Replacements in an antibody Fv against a Phytophthora rubi RxLR effector

The target was an RxLR effector protein from Phytophthora rubi, or possibly one domain of it: MSTLTSHHDDESLAKLIRAAKDVKETEKMASDLQKAQVSNWFVLKESPTDVKKWLGVKGKPSDTAEGLLYQRYVNDYEKVFGKLE

Starting Fv, numbered sequentially along each chain: VH: DVQLQESGPSLVKPSQTLSLTCSVTGDSTGIDLWSWIRKFPGNRLEYMGYVSQGGATEYNPSLKSRISITRDTSKNQYYLDLNSVTTEDTATYYCANILQDYWGQGTLVTVSA VL: DIVLTQSPATLSVTPGNSVSLSCRASQSIKNRLHWYQQKSHESPRLLIKFASQLESGIPSRFSGSGSGTDFTLSINSVETEDFGMYFCQQRTLDSNTFGGGTKLEIK

Folding the sequences together gives this model.
Amino acid sequence: MSTLTSHHDDESLAKLIRAAKDVKETEKMASDLQKAQVSNWFVLKESPTDVKKWLGVKGKPSDTAEGLLYQRYVNDYEKVFGKLE
Amino acid sequence: DVQLQESGPSLVKPSQTLSLTCSVTGDSTGIDLWSWIRKFPGNRLEYMGYVSQGGATEYNPSLKSRISITRDTSKNQYYLDLNSVTTEDTATYYCANILQDYWGQGTLVTVSA
Amino acid sequence: DIVLTQSPATLSVTPGNSVSLSCRASQSIKNRLHWYQQKSHESPRLLIKFASQLESGIPSRFSGSGSGTDFTLSINSVETEDFGMYFCQQRTLDSNTFGGGTKLEIK
């Protein structure tokens, strides 16, 4: 069973993970957890719109780690499920 | 690019558990999700399910009671367990990424007394 | 689950001629239909995605059409390397199934 049971839990956990990436001692673990979380969102078929919000990429450079993860998610989502609109 | 290789026994007895390993090498450009597909002797293909790096799974409903797909991310290996097999589970088993543009070579598993 | 019915089961053709392969879905899948080729002793290869989008590296003699429930894979001027099995696959959010396949063989 996934540890991500609601969208509020998803967003809150994503914020914690991003914050942990700013701390040297937890940076590696948080990066791995972020990738795992994104992969689980794909299994749950979470929309790219929600993933964009949860990764916190709005208004930020597209070449950040989160920006790159979001782009990979959108590309794969569209290849498997097609464009949403 | 990625390379996938299936491994495991080629012969399994009825009622036992069929267990296979998919070893993945190379760099993925997509989300790391790995699936199992099988091809029966009559050339019918069946999607079995997939697992994410985070451990979430999705299974074909027809197999849900018997299937388990797991992973060991430190080894970059993904595992298929199919319980309570019968001769109808004789097939070539493939692992593939979720986009199905990278496939292993397949491994034939025969279920026979 | 969504059933895909491919016809014919076997199609014999002389190289140079054109063929069309049919895939029919048991309910509308919009354009979420993909085509694969599998030659003897090889893994499947993706040809067409989303009914009509040619995959990179696939010869332009392959094309796809259709939407909803009726889909067609066309091969213009079949070459000897094209013989083998052809499968359609649908991937909706709730379902992932393959058709029964069409064998393309030399006449």

All structures and binding effects here are computed estimates, and only experiments could confirm them.

Round 1 tested VH I31→R + VH Q53→K. VH I31 lay against target S39, F42, R72, Y73 and D76, and VH Q53 had a backbone hydrogen bond to target S39. The variant scored far below the starting design and could not be placed with confidence. A positive charge beside target R72 may have been unfavorable, but neither replacement was tested alone.

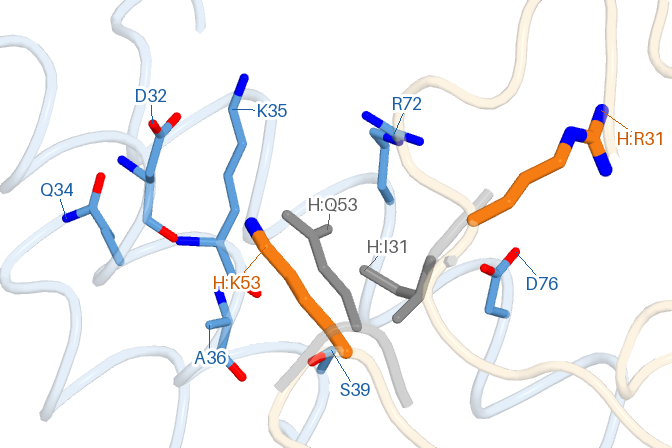
VH I31→R + VH Q53→K laid onto the earlier pose, with old side chains gray, new ones orange and target residues, including S39, R72 and D76, blue. Dashes in these pictures mark polar contacts in a single prediction; the text follows the consensus of the predictions, so the two can differ.

In round 2, VH A56→V + VH E58→D changed an alanine touching target N40 and V43 and a glutamate salt-bridged to target K45. The pair scored about level with the start, which remained the working design. The valine also reached target L44 and the aspartate kept the bridge, but backbone hydrogen bonds were lost, perhaps offsetting the added packing.

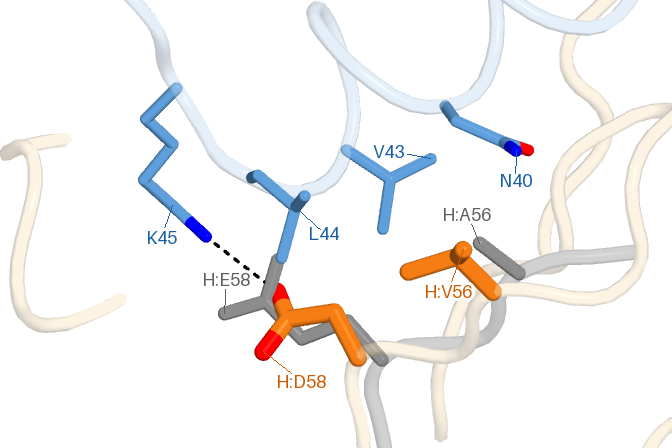
VH A56→V + VH E58→D with target N40, V43, L44 and K45.

Round 3 combined VH G30→I + VH Y50→R. The glycine had a backbone hydrogen bond to target R72, and the tyrosine rested on target V43. Scoring above the start, this became the working design. The isoleucine only grazed target R72, while the arginine stayed on V43, now joined by VH L33 and VH S52. VH G55 gained a backbone hydrogen bond to target N40. A closer fit along this helix may explain the gain, which cannot be assigned to either replacement.

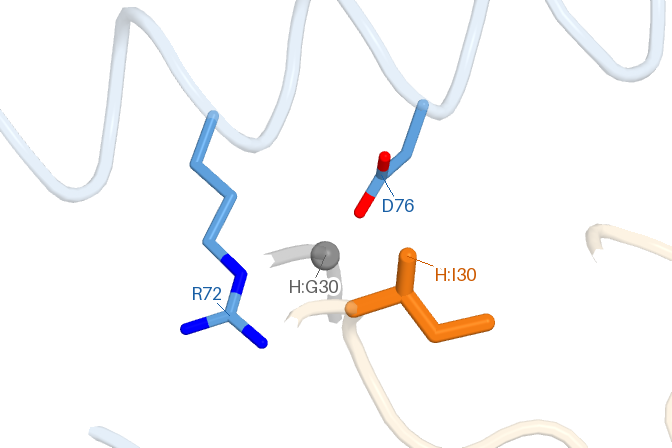
VH G30→I with target R72 and D76.

Round 4 introduced VH V51→W + VL L93→V. The valine only brushed target V43, whereas the leucine lay against target K45 and F81. The result scored below the working design. The Fv adopted a different pose, with VL V93 on target L44 and the tryptophan making no consistent contact. Added bulk in VH or shorter reach in VL could have caused the move.

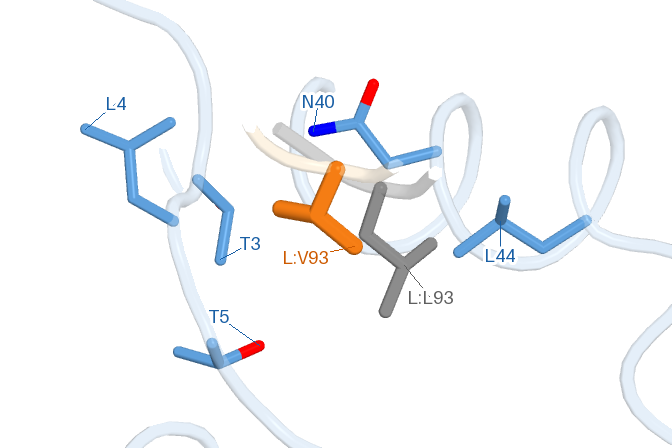
VL L93→V with target N40 and L44, the old binder laid onto the new pose.

In round 5, VH G54→N replaced a glycine that had backbone hydrogen bonds to target S39 and N40. It scored far below the working design, and no reliable pose emerged. The loop probably depended on glycine's small size or backbone freedom to approach the helix.

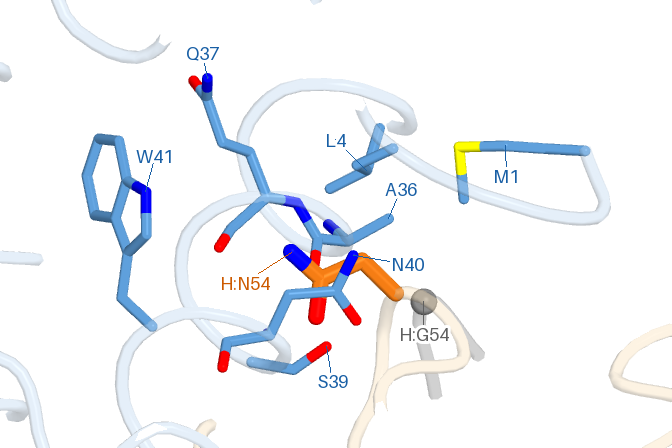
VH G54→N laid onto the earlier pose near target S39 and N40.

Round 6 tried VH T29→D, where the threonine now made only glancing contact with target R72. This scored above the working design and was carried forward. The aspartate formed a salt bridge with target K35, while VH I30 gained contacts with target D32 and A36. An acid likely suited this surface because target K35 and R72 are both positive.

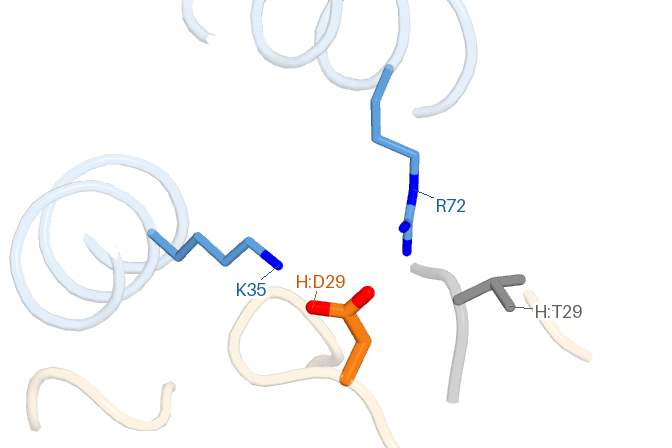
VH T29→D with target K35 and R72, the old binder laid onto the new pose.

Round 7 applied VH D32→Y to an aspartate salt-bridged to target R72. The variant scored below the working design. The tyrosine merely skimmed target S39 and R72, and the bridge from VH D29 to target K35 also disappeared. The bulky ring may have unsettled the loop while offering little in return.

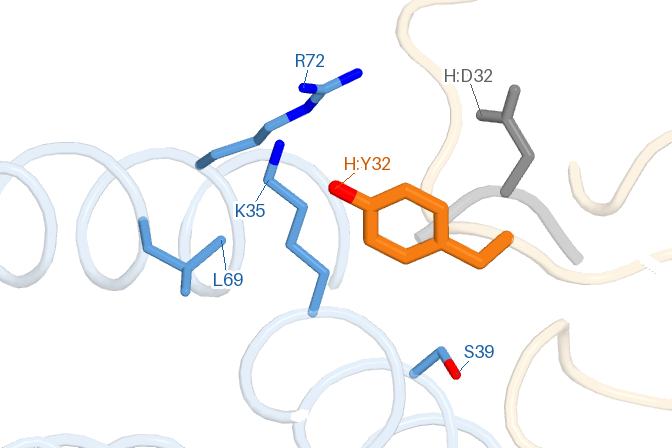
VH D32→Y with target K35, S39 and R72.

In round 8, VH A56→R altered the alanine that touched target N40 and V43 and had a backbone hydrogen bond to N40. It scored far below the working design. The arginine reached target L44, as valine had, but the hydrogen bond and the VH D29 salt bridge were lost. Since valine had been tolerated in round 2, arginine's length or charge was the likelier problem.

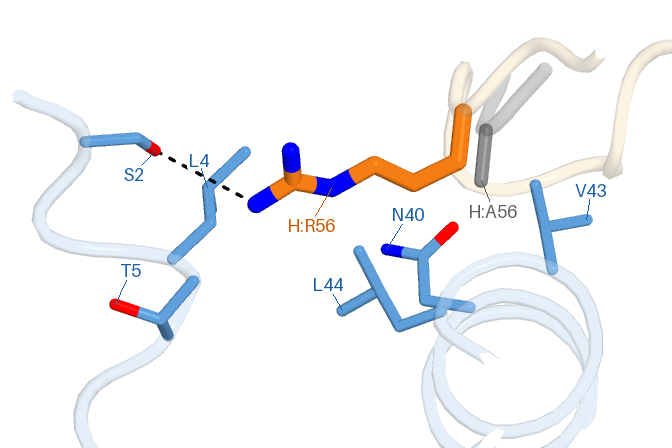
VH A56→R with target N40, V43 and L44.

Round 9 tested VL R32→H at an arginine that lay against target F81 and hydrogen-bonded to its backbone. The replacement scored far below the working design. Histidine hardly touched target F81, probably being too short to supply that bond, and the distant VH D29 salt bridge was lost too.

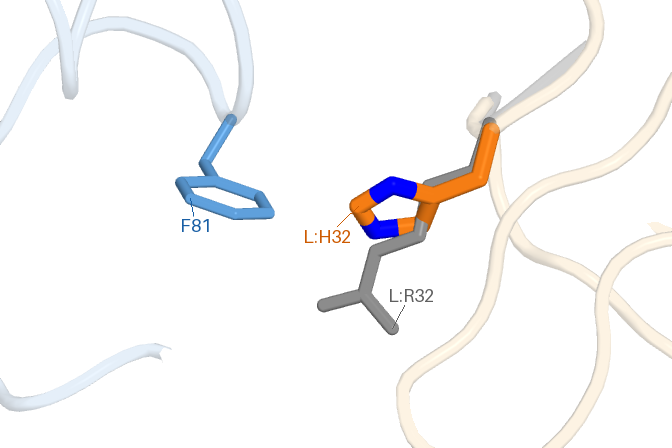
VL R32→H with target F81, the old binder laid onto the new pose.

Round 10 paired VH D32→T + VH L33→Y, changing the aspartate bridged to target R72 and a leucine on target F42 and V43. The pair scored above the working design, and both were kept. The tyrosine retained the leucine's contacts, added target S39 and hydrogen-bonded to target D76. The threonine only grazed target S39, and VH D29 traded target K35 for R72. Tyrosine's ring and hydroxyl plausibly suited this nonpolar patch with a polar rim, though its contribution was not isolated.

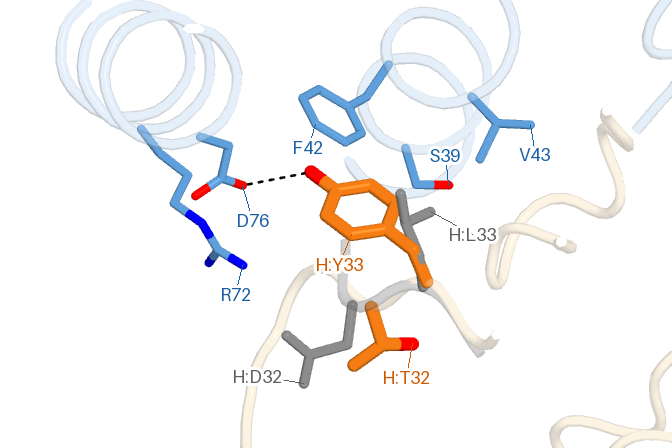
VH D32→T + VH L33→Y with target S39, F42, V43, R72 and D76.

In round 11, VH G55→R + VH A56→P replaced residues that each had a backbone hydrogen bond to target N40. The variant scored far below the working design, with no dependable pose. Proline lacks a backbone NH and arginine is bulkier and more restricted in backbone shape than glycine, so either could have disrupted the turn.

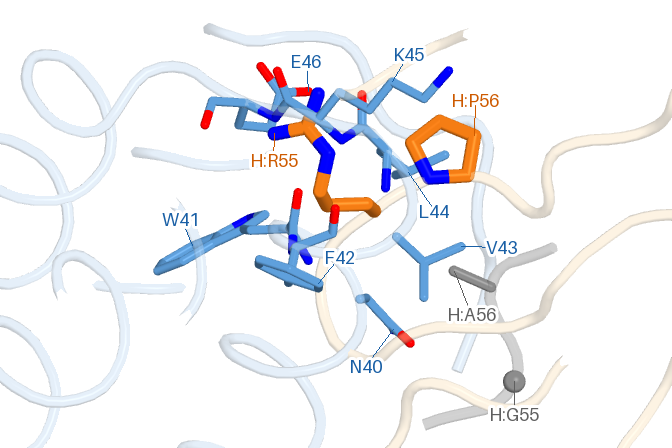
VH G55→R + VH A56→P laid onto the earlier pose near target N40, V43 and L44.

Round 12 introduced VH R50→Y + VL T92→I. The arginine rested on target V43, close to the likewise positive K45, and the threonine brushed target F81. This combination scored far below the working design. The pose shifted, leaving the tyrosine scarcely on target V43 and the isoleucine without steady contact, while VL L93 lost its packing against target K45 and F81. That loss may have outweighed any relief of charge repulsion, and either replacement could have caused it.

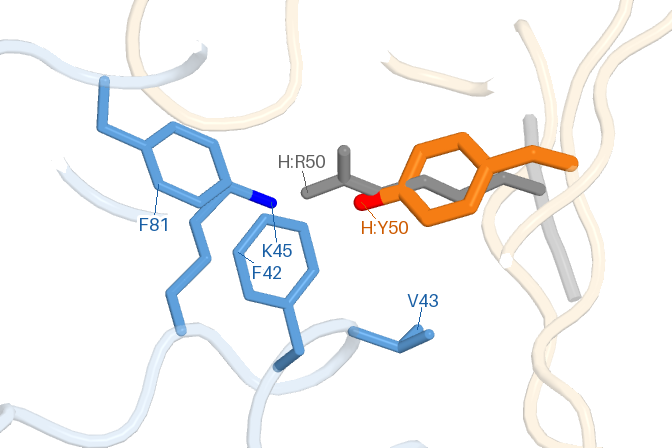
VH R50→Y with target F42, V43, K45 and F81.

Round 13 tried VL R91→Y + VL T92→V. Both original residues lightly touched target F81, the arginine also K79 and V80. The pair scored far below the working design. The tyrosine settled on target V80, but the valine had no stable contact, and packing was lost between VH Y33 and target V43 and between VL F50 and target F81. The original residues may have helped position the surrounding loops.

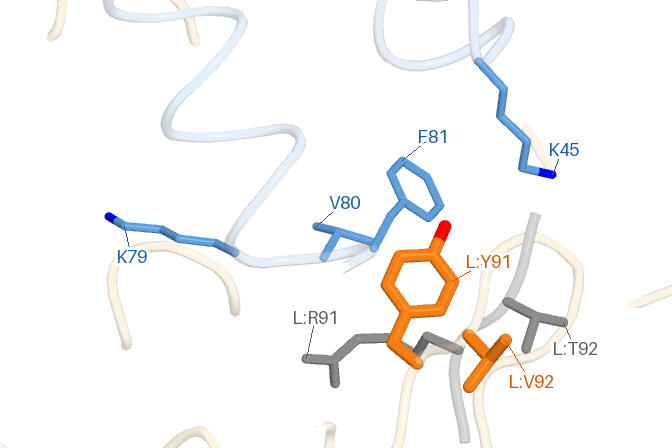
VL R91→Y + VL T92→V with target K45, K79, V80 and F81.

In round 14, VH Y33→R replaced the tyrosine that covered target S39, F42 and V43 and hydrogen-bonded to D76. It scored far below the working design and yielded no trustworthy pose. Although arginine could in principle pair with target D76, it was probably a poor match for the nonpolar patch that had accepted leucine and tyrosine.

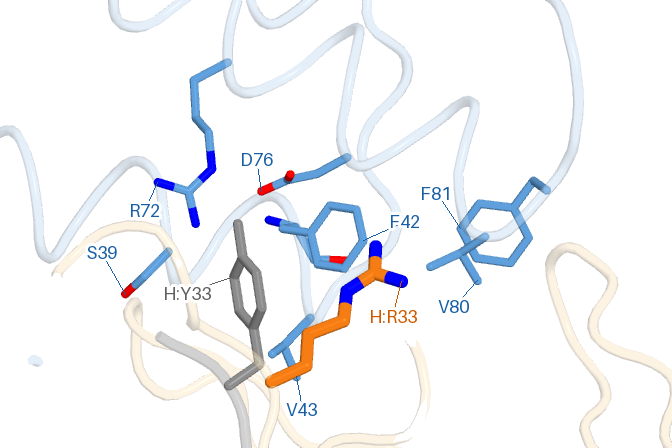
VH Y33→R laid onto the earlier pose near target F42, V43 and D76.

Round 15 tested VH T57→S at a threonine in marginal contact with target V43 and L44. The variant scored far below the working design. The serine made no lasting contact, the pose shifted, and VH I31 left target V38. These contact changes do not readily explain so large a drop.

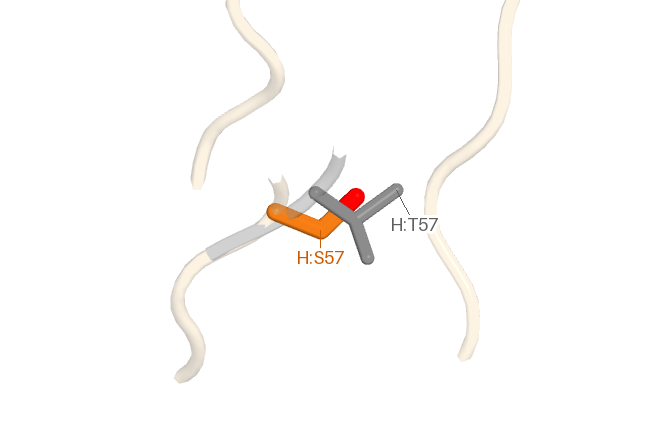
VH T57→S, the old binder laid onto the new pose, with no target residue near enough to draw.

The best design came from round 10 and carried VH T29→D + VH G30→I + VH D32→T + VH L33→Y + VH Y50→R. It scored far above the start and had a confidently predicted interface. Its sequence was: VH: DVQLQESGPSLVKPSQTLSLTCSVTGDSDIITYWSWIRKFPGNRLEYMGRVSQGGATEYNPSLKSRISITRDTSKNQYYLDLNSVTTEDTATYYCANILQDYWGQGTLVTVSA VL: DIVLTQSPATLSVTPGNSVSLSCRASQSIKNRLHWYQQKSHESPRLLIKFASQLESGIPSRFSGSGSGTDFTLSINSVETEDFGMYFCQQRTLDSNTFGGGTKLEIK

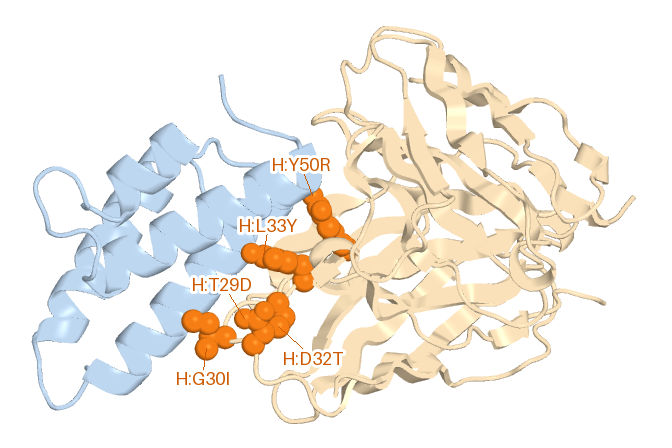
The final complex, with the target pale blue, the binder pale orange and side chains differing from the start as orange spheres.

Overall, the predictions favored an acid at VH 29 near target K35 and R72, nonpolar side chains at VH 30 and VH 31, and a tyrosine at VH 33 spanning target F42, V43 and D76. They favored small residues at VH 54 to 56, allowing backbone hydrogen bonds to target S39 and N40. The best-scoring interface also placed VH R50 on target V43, an acid at VH 58 by target K45, and VL R32, VL F50 and VL L93 around target F81, though of these only VL R32 was tested alone. The predictions argued against arginine at VH 33 or VH 56, tyrosine at VH 32, asparagine at VH 54 and histidine at VL 32, and against treating lightly contacting residues such as VH T57 as free to change.